# Fitting a minibinder to the helical face of a ferredoxin

The site on this betaproteobacterial ferredoxin poses a problem of mixed chemistry. Its helices display leucines, isoleucines and valines among arginines and acidic residues, so a binder must cover nonpolar surface while leaving the neighbouring charges paired or solvated.

Target sequence: MNMSAFAPAGAELAREIGLSQDIAECIEHCRSCELVCLGMATGHCLRKGGRHVEEDHLRTMIVCARTCALAAEVLTTGSSLHRQICAVCADVCDACISSCRDLDEMELCIEACRRCKDSCENMTDM

The starting binder, 63 residues in three helices: QDIEKEIKEILKASAAKLYEKLKQKYENDKNYSDDGEKGYKILSKLILDPSDFFKEFKKIINQ

Predicted structure:
């Protein structure tokens, strides 16, 4: 059985359903950021304790994750709200980076938020 | 038009499903720190009550 492992599914699928490559990339970054922020907040942070479970930190991570999910939905549906939501998403990603910067072993979250911030800023410039 | 209302409806629609995933993960993970339960309660509150989330969301965008 021949299984293709090389399809760049996101970009090709986005083109087939009428989404630009820039929008498809932003959706992918938002979904990755959502996954990483939720996964680390509900796992790594609860295992570490201490400053990782400070309410302001956890709130920032959850707001970031939920905002990234919202941005992905709005971008997928082509809603006219996408510029506004992406502007908010970039700001909350920046806040999440700042919240994670002084905490141990948060590099995956910081990088996911940086990629999402950059993509969302791109959407607001269009 | 009413961006606040639309956001609240989207968040409410996914809140129960997200909470159940958090609950299952927490119940299955035995490696949490002593104050991990405090963190779990904080996350649960933030997920289940979109009013608290939305209040914080607006605070961030008004900077």
């Amino acid at each position: 059985m021949n299984m293709s492992a090389f399809a760049p599914a996101g970009a090709e699928l986005a083109r087939e359903i009428g989404l630009s490559q820039d929008i498809a990339e932003c959706i992918e970054h938002c979904r990755s950021c959502e996954l990483v922020c939720l996964g680390m907040a509900t796992g790594h942070c609860l295992r570490k304790g201490g400053r990782h479970v400070e309410e302001d930190h956890l709130r920032t991570m959850i707001v970031c994750a939920r905002t990234c999910a919202l941005a992905a939905e709005v971008l997928t549906t082509g809603s006219s709200l996408h510029r506004q939501i992406c502007a908010v998403c970039a700001d909350v990603c920046d806040a999440c980076i700042s919240s994670c910067r002084d905490l141990d072993e948060m590099e995956l979250c910081i990088e996911a938020c940086r990629r999402c911030k950059d993509s969302c800023e791109n959407m607001t410039d269009m | 038009q009413d961006i606040e209302k639309e956001i609240k409806e989207i968040l409410k629609a996914s809140a129960a499903k997200l909470y159940e995933k958090l609950k299952q993960k927490y119940e299955n993970d035995k490696n949490y720190s002593d104050d991990g339960e405090k963190g779990y309660k904080i996350l649960s509150k933030l997920i289940l009550d979109p009013s608290d989330f939305f209040k914080e969301f607006k605070k961030i965008i008004n900077q």

All structures and effects on binding described here are computed predictions, not laboratory measurements. Each design is made from, and compared with, the best so far, called the incumbent.

## 1. L18N

L18N is predicted to impair binding. The binder's Leu18, on helix 1, rests against target Leu38 and Arg66, whereas asparagine only grazes Leu38. A polar amide is probably a poor partner for this hydrocarbon surface. The starting design remains the incumbent.

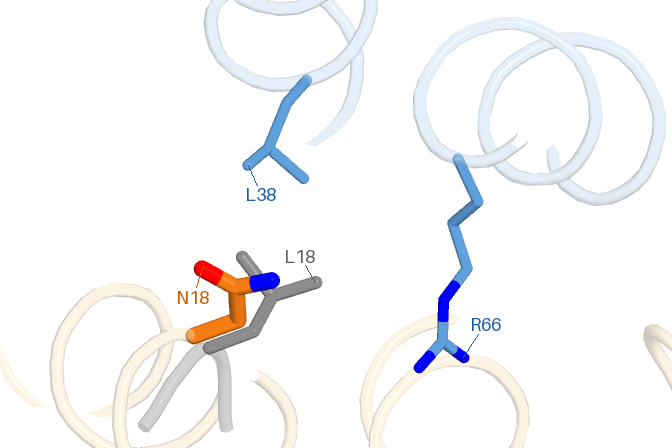
L18N beside target Leu38 and Arg66, with the old side chain gray, the new one orange and target residues blue. Each close-up shows one of several predicted models, with close polar atoms joined by dashes; the text follows the consensus of the predictions, so the two can differ.

## 2. Y40L

Y40L underperforms badly in silico. On helix 2, the new leucine packs against target Leu46, which tyrosine hardly reaches, but binder Glu56 loses its salt bridge to target Arg59. The local gain may come at the cost of how the rest of the binder sits.

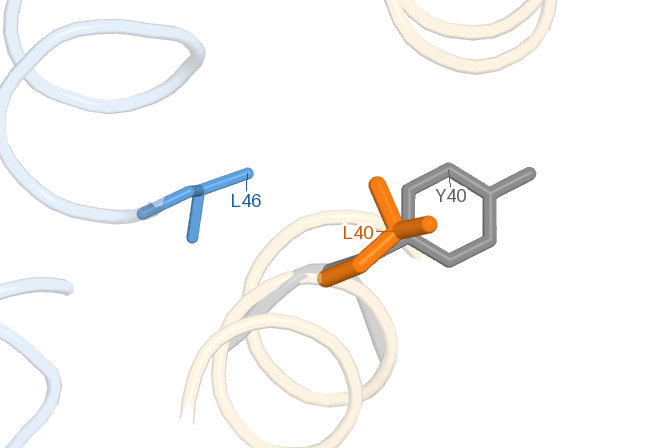
Y40L next to target Leu46.

## 3. Y26N and Y40I

Together, Y26N and Y40I are predicted to impair binding severely. Isoleucine also engages target Leu46, while Asn26 has no stable partner and binder Lys25 loses its hydrogen bonds to target Gly39 and Thr42. Both aliphatic replacements hint that Tyr40 is worth keeping, although Y26N may share the blame here.

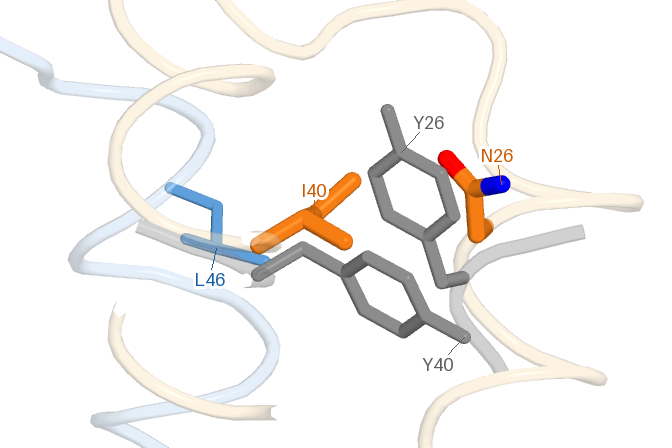
Y40I and Y26N with target Leu46.

## 4. A15S, L43F and L46K

The design carrying A15S, L43F and L46K falls far behind in silico, with no reliable placement on the target. In the incumbent, binder Leu43 nestles among target Ala41, Thr42, Leu46, Leu58 and Ile62, and binder Leu46 lies against Arg59 and Ile62. Phenylalanine might crowd the first site and lysine might repel Arg59, but neither effect is isolated.

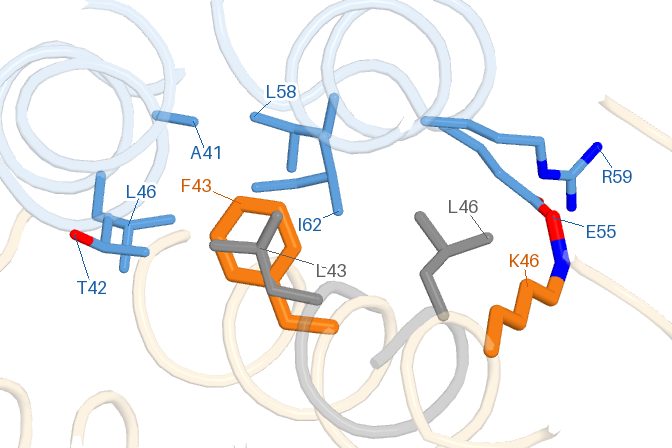
L43F and L46K amid target Ala41, Thr42, Leu46, Glu55, Leu58, Arg59 and Ile62.

## 5. Y32Q and I47W

Y32Q with I47W is predicted to impair binding greatly, and the resulting complex is too uncertain to read. Beforehand, binder Tyr32 covers target Leu46 and Arg47 and hydrogen-bonds to the Thr42 backbone, while binder Ile47 just brushes Arg66. Losing the phenol, adding a bulky indole, or both could be responsible.

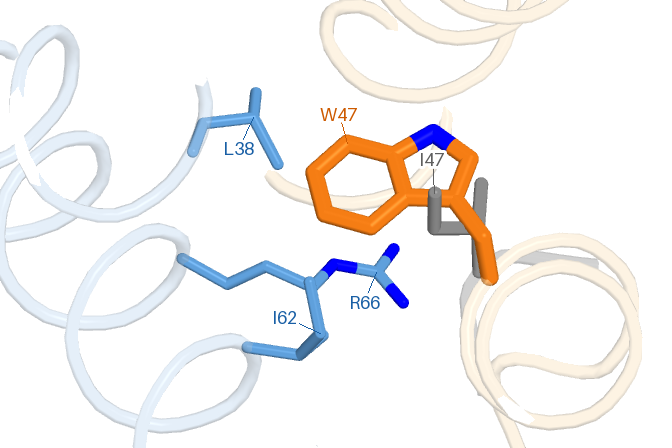
I47W near target Leu38, Ile62 and Arg66.

## 6. A15Y and F57N

Combining A15Y and F57N gives a design that underperforms in silico. Tyr15 lies along target Arg66 and bonds to its backbone, but binder Leu11 and Ser14 lose their hydrogen bonds to that arginine. On helix 3, Asn57 trades phenylalanine's packing against target Thr67 and Val88 for a hydrogen bond to Thr67. The new interactions apparently fail to repay those lost.

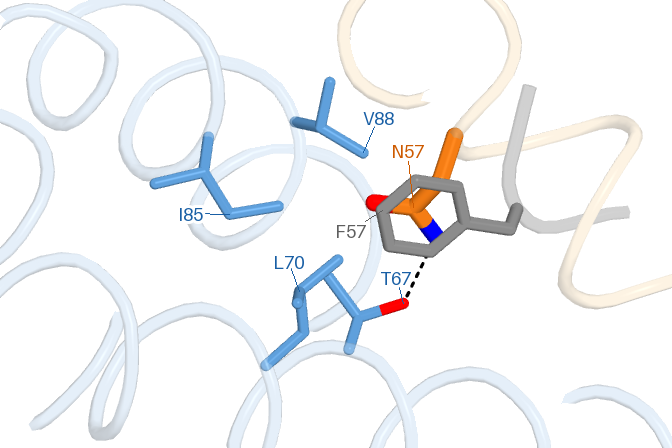
F57N with target Thr67, Leu70, Ile85 and Val88, the old binder superimposed on the new pose.

## 7. S14E and F57Y

S14E plus F57Y is predicted to impair binding, so the starting design still stands. Glu14 gives up serine's hydrogen bond to target Arg66 and approaches target Glu73, a likely repulsion. Tyr57 keeps contact with target Val88 and shifts from Thr67 to Val92, with unknown effect of its own.

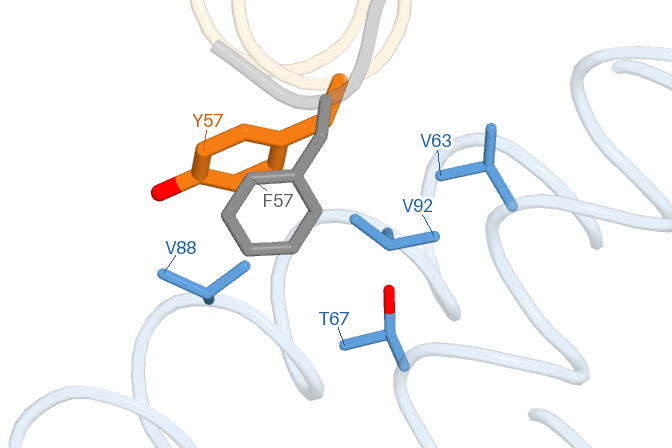
F57Y among target Val63, Thr67, Val88 and Val92.

## 8. I10R, D29E and E56T

With I10R, D29E and E56T, the design outperforms the incumbent in silico and replaces it. Arg10 preserves isoleucine's contact with target Leu70 and adds a salt bridge to Glu73, as suits a hydrocarbon stem with a charged tip. Glu29 maintains the pairing with target Arg47, and Thr56 swaps a salt bridge to target Arg59 for a hydrogen bond. The new ion pair is a plausible contributor, but the mutations cannot be separated.

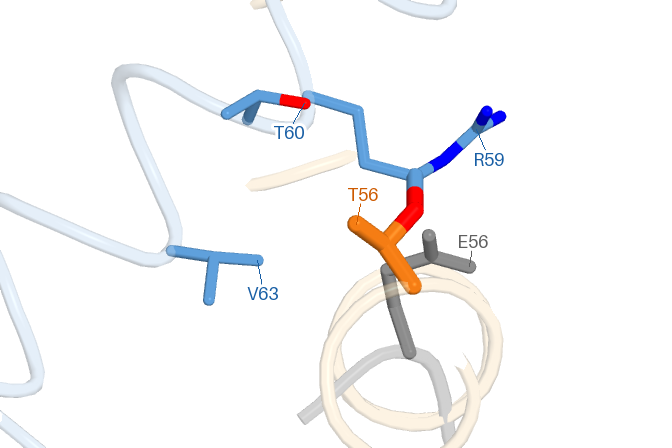
E56T beside target Arg59, Thr60 and Val63.

## 9. I3L, K30G and T56E

I3L, K30G and T56E leave predicted binding about the same and are not kept. Leu3 covers target Gln84 and Ile85 as isoleucine does, and Gly30 only skims target Arg47. Glu56 still lies against target Arg59 and Val63 but lacks threonine's hydrogen bond, suggesting that this bond is dispensable.

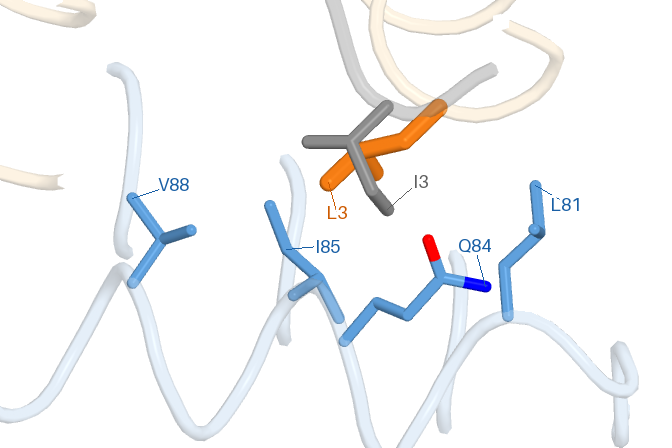
I3L with target Leu81, Gln84, Ile85 and Val88.

## 10. K21F and N31L

K21F and N31L are predicted to improve binding, and both carry forward. Where Lys21 has no lasting contact, phenylalanine settles onto target Leu38 and Thr42. Leu31 turns a marginal touch into packing against target Leu46 and Arg47. Burying more nonpolar surface seems to outweigh the hydrogen bonds that binder Ser33 loses to the target backbone.

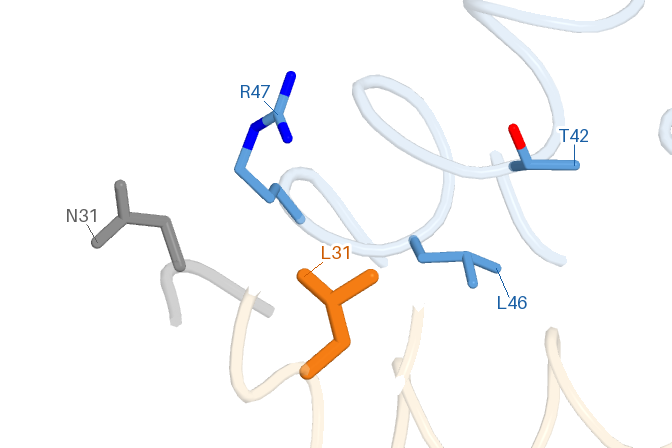
N31L near target Thr42, Leu46 and Arg47, with the old binder overlaid on the new pose.

## 11. L18V and G36A

The pair L18V and G36A outperforms in silico, giving a new incumbent. Val18 lets go of target Arg66 but, unlike asparagine earlier, stays packed against Leu38. Ala36 puts a methyl group on target Leu46 and may also steady helix 2. Binder Glu29 gains packing as Lys25 loses hydrogen bonds, so the benefit may be spread across the region.

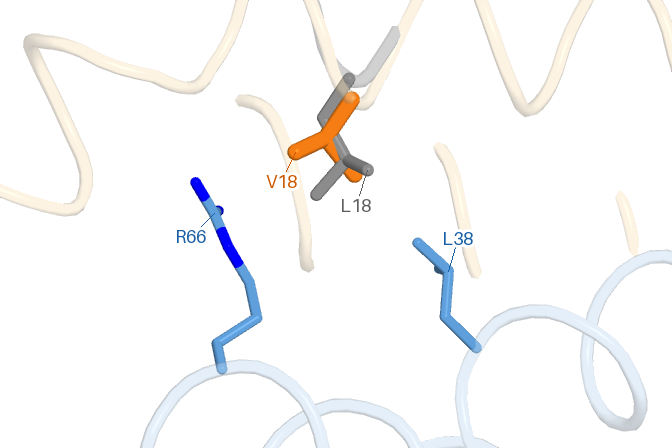
L18V beside target Leu38 and Arg66.

## 12. D52E

D52E alone is predicted to improve binding and is retained. Either acid on helix 3 makes a salt bridge and a backbone hydrogen bond with target Arg59, so the local contacts do not explain the gain. The extra methylene may let the binder settle differently: its Lys45 now pairs with target Glu55, its Ile7 reaches Ile85, and its Ile47 meets Ile62.

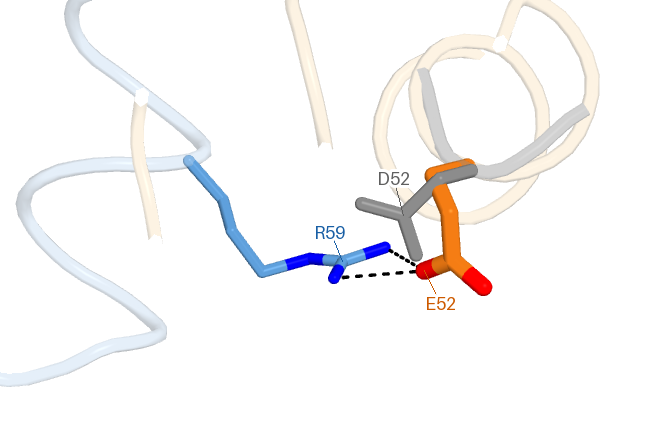
D52E with target Arg59.

## 13. Y32S

Y32S makes little difference in silico, and the incumbent stays. Serine forfeits tyrosine's contact with target Arg47, while binder Lys25 regains hydrogen bonds to target Gly39 and Thr42, perhaps in compensation. This tolerance casts suspicion on I47W in design 5, although the background and the substitution differ.

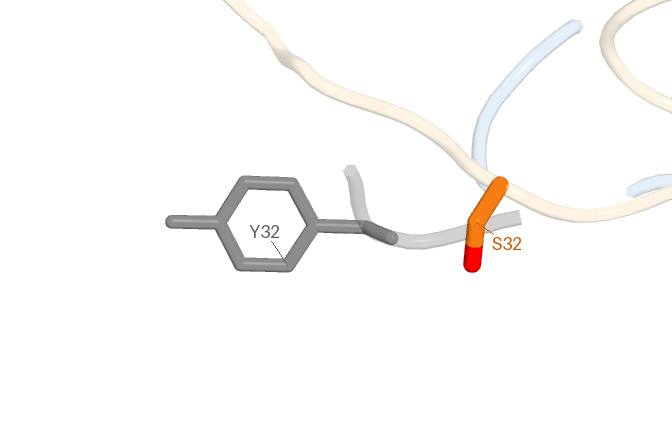
Y32S with the old binder laid over the new pose and no target residue near enough to draw.

## 14. L43Q

Predicted binding is essentially unchanged by L43Q, which is not adopted. Glutamine loses target Leu58 but still leans on Thr42 and Ile62, and it hydrogen-bonds to the Ala41 backbone. A polar group seems acceptable here when it finds a partner.

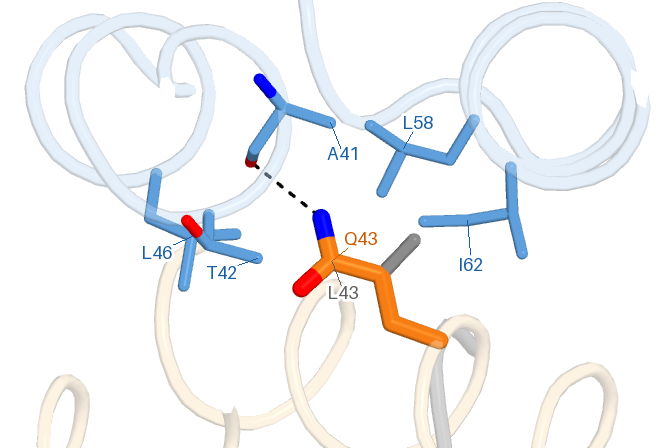
L43Q among target Ala41, Thr42, Leu46, Leu58 and Ile62.

## 15. F21L and I61P

F21L with I61P underperforms by a wide margin in silico. Leu21 fails to hold the ring's contacts with target Leu38 and Thr42. Pro61 still meets target Val88, but proline lacks a backbone NH and may distort the end of helix 3. Either mutation could account for the drop.

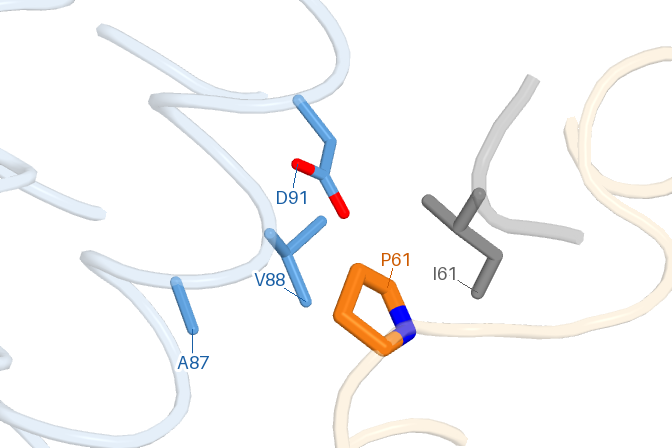
I61P near target Ala87, Val88 and Asp91, the old binder aligned onto the new pose.

## 16. K38Y and I60E

K38Y and I60E are predicted to impair binding sharply and are discarded. Tyr38 rests on target Val53, as lysine does. Ile60 spans target Asp91, Val92 and Ala95, whereas glutamate packs only against Val92 and brings its charge close to Asp91. Repulsion and lost packing are the likelier causes, though K38Y is not cleared.

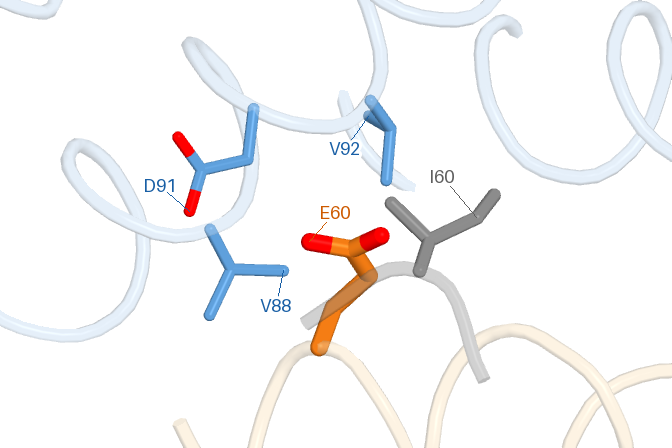
I60E with target Val88, Asp91 and Val92, the old binder superimposed on the new pose.

## The final design

Design 12 is the overall best and far outperforms the start in silico, with a confidently predicted interface. It carries I10R, L18V, K21F, D29E, N31L, G36A, D52E and E56T.

Final sequence: QDIEKEIKERLKASAAKVYEFLKQKYENEKLYSDDAEKGYKILSKLILDPSEFFKTFKKIINQ

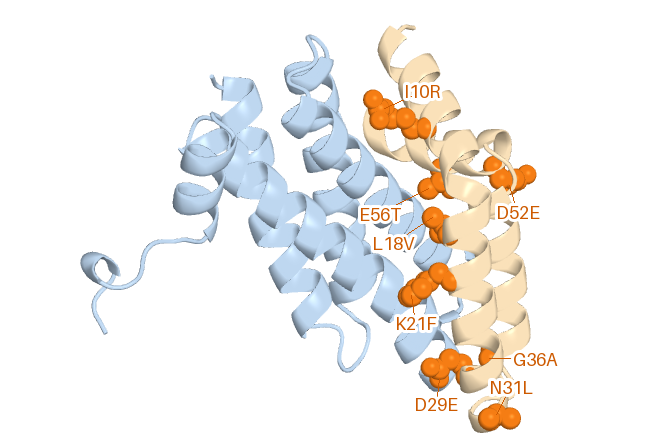
The whole final complex, with the target pale blue, the binder pale orange and side chains that differ from the start as orange spheres.

## What this target wants from a binder

The predictions favor nonpolar coverage from all three binder helices. Helix 1 puts Ile7 on target Leu70 and Ile85, and an aromatic ring at 21 over Leu38 and Thr42. Helix 2 sets a small alanine at 36 against target Leu46, and aliphatic residues at 42, 43, 46 and 47 around Leu58 and Ile62. Helix 3 uses Phe53, Phe57, Ile60 and Ile61 to cover target Val63, Val88 and Val92.

Around that core, they favor complementary polar groups: binder Arg10 for target Glu73, Ser14 for Arg66, Glu29 for Arg47, Lys45 for Glu55, and glutamate rather than aspartate at 52 for Arg59. Binder positions 32 and 43 tolerate serine and glutamine, respectively.

They disfavor asparagine at binder position 18 and leucine in place of Tyr40. Less certainly, since these came with other mutations, they argue against acids at 14 and 60 facing the target's carboxylates, bulky rings at 43 and 47, lysine at 46, a smaller residue at 21 and proline at 61.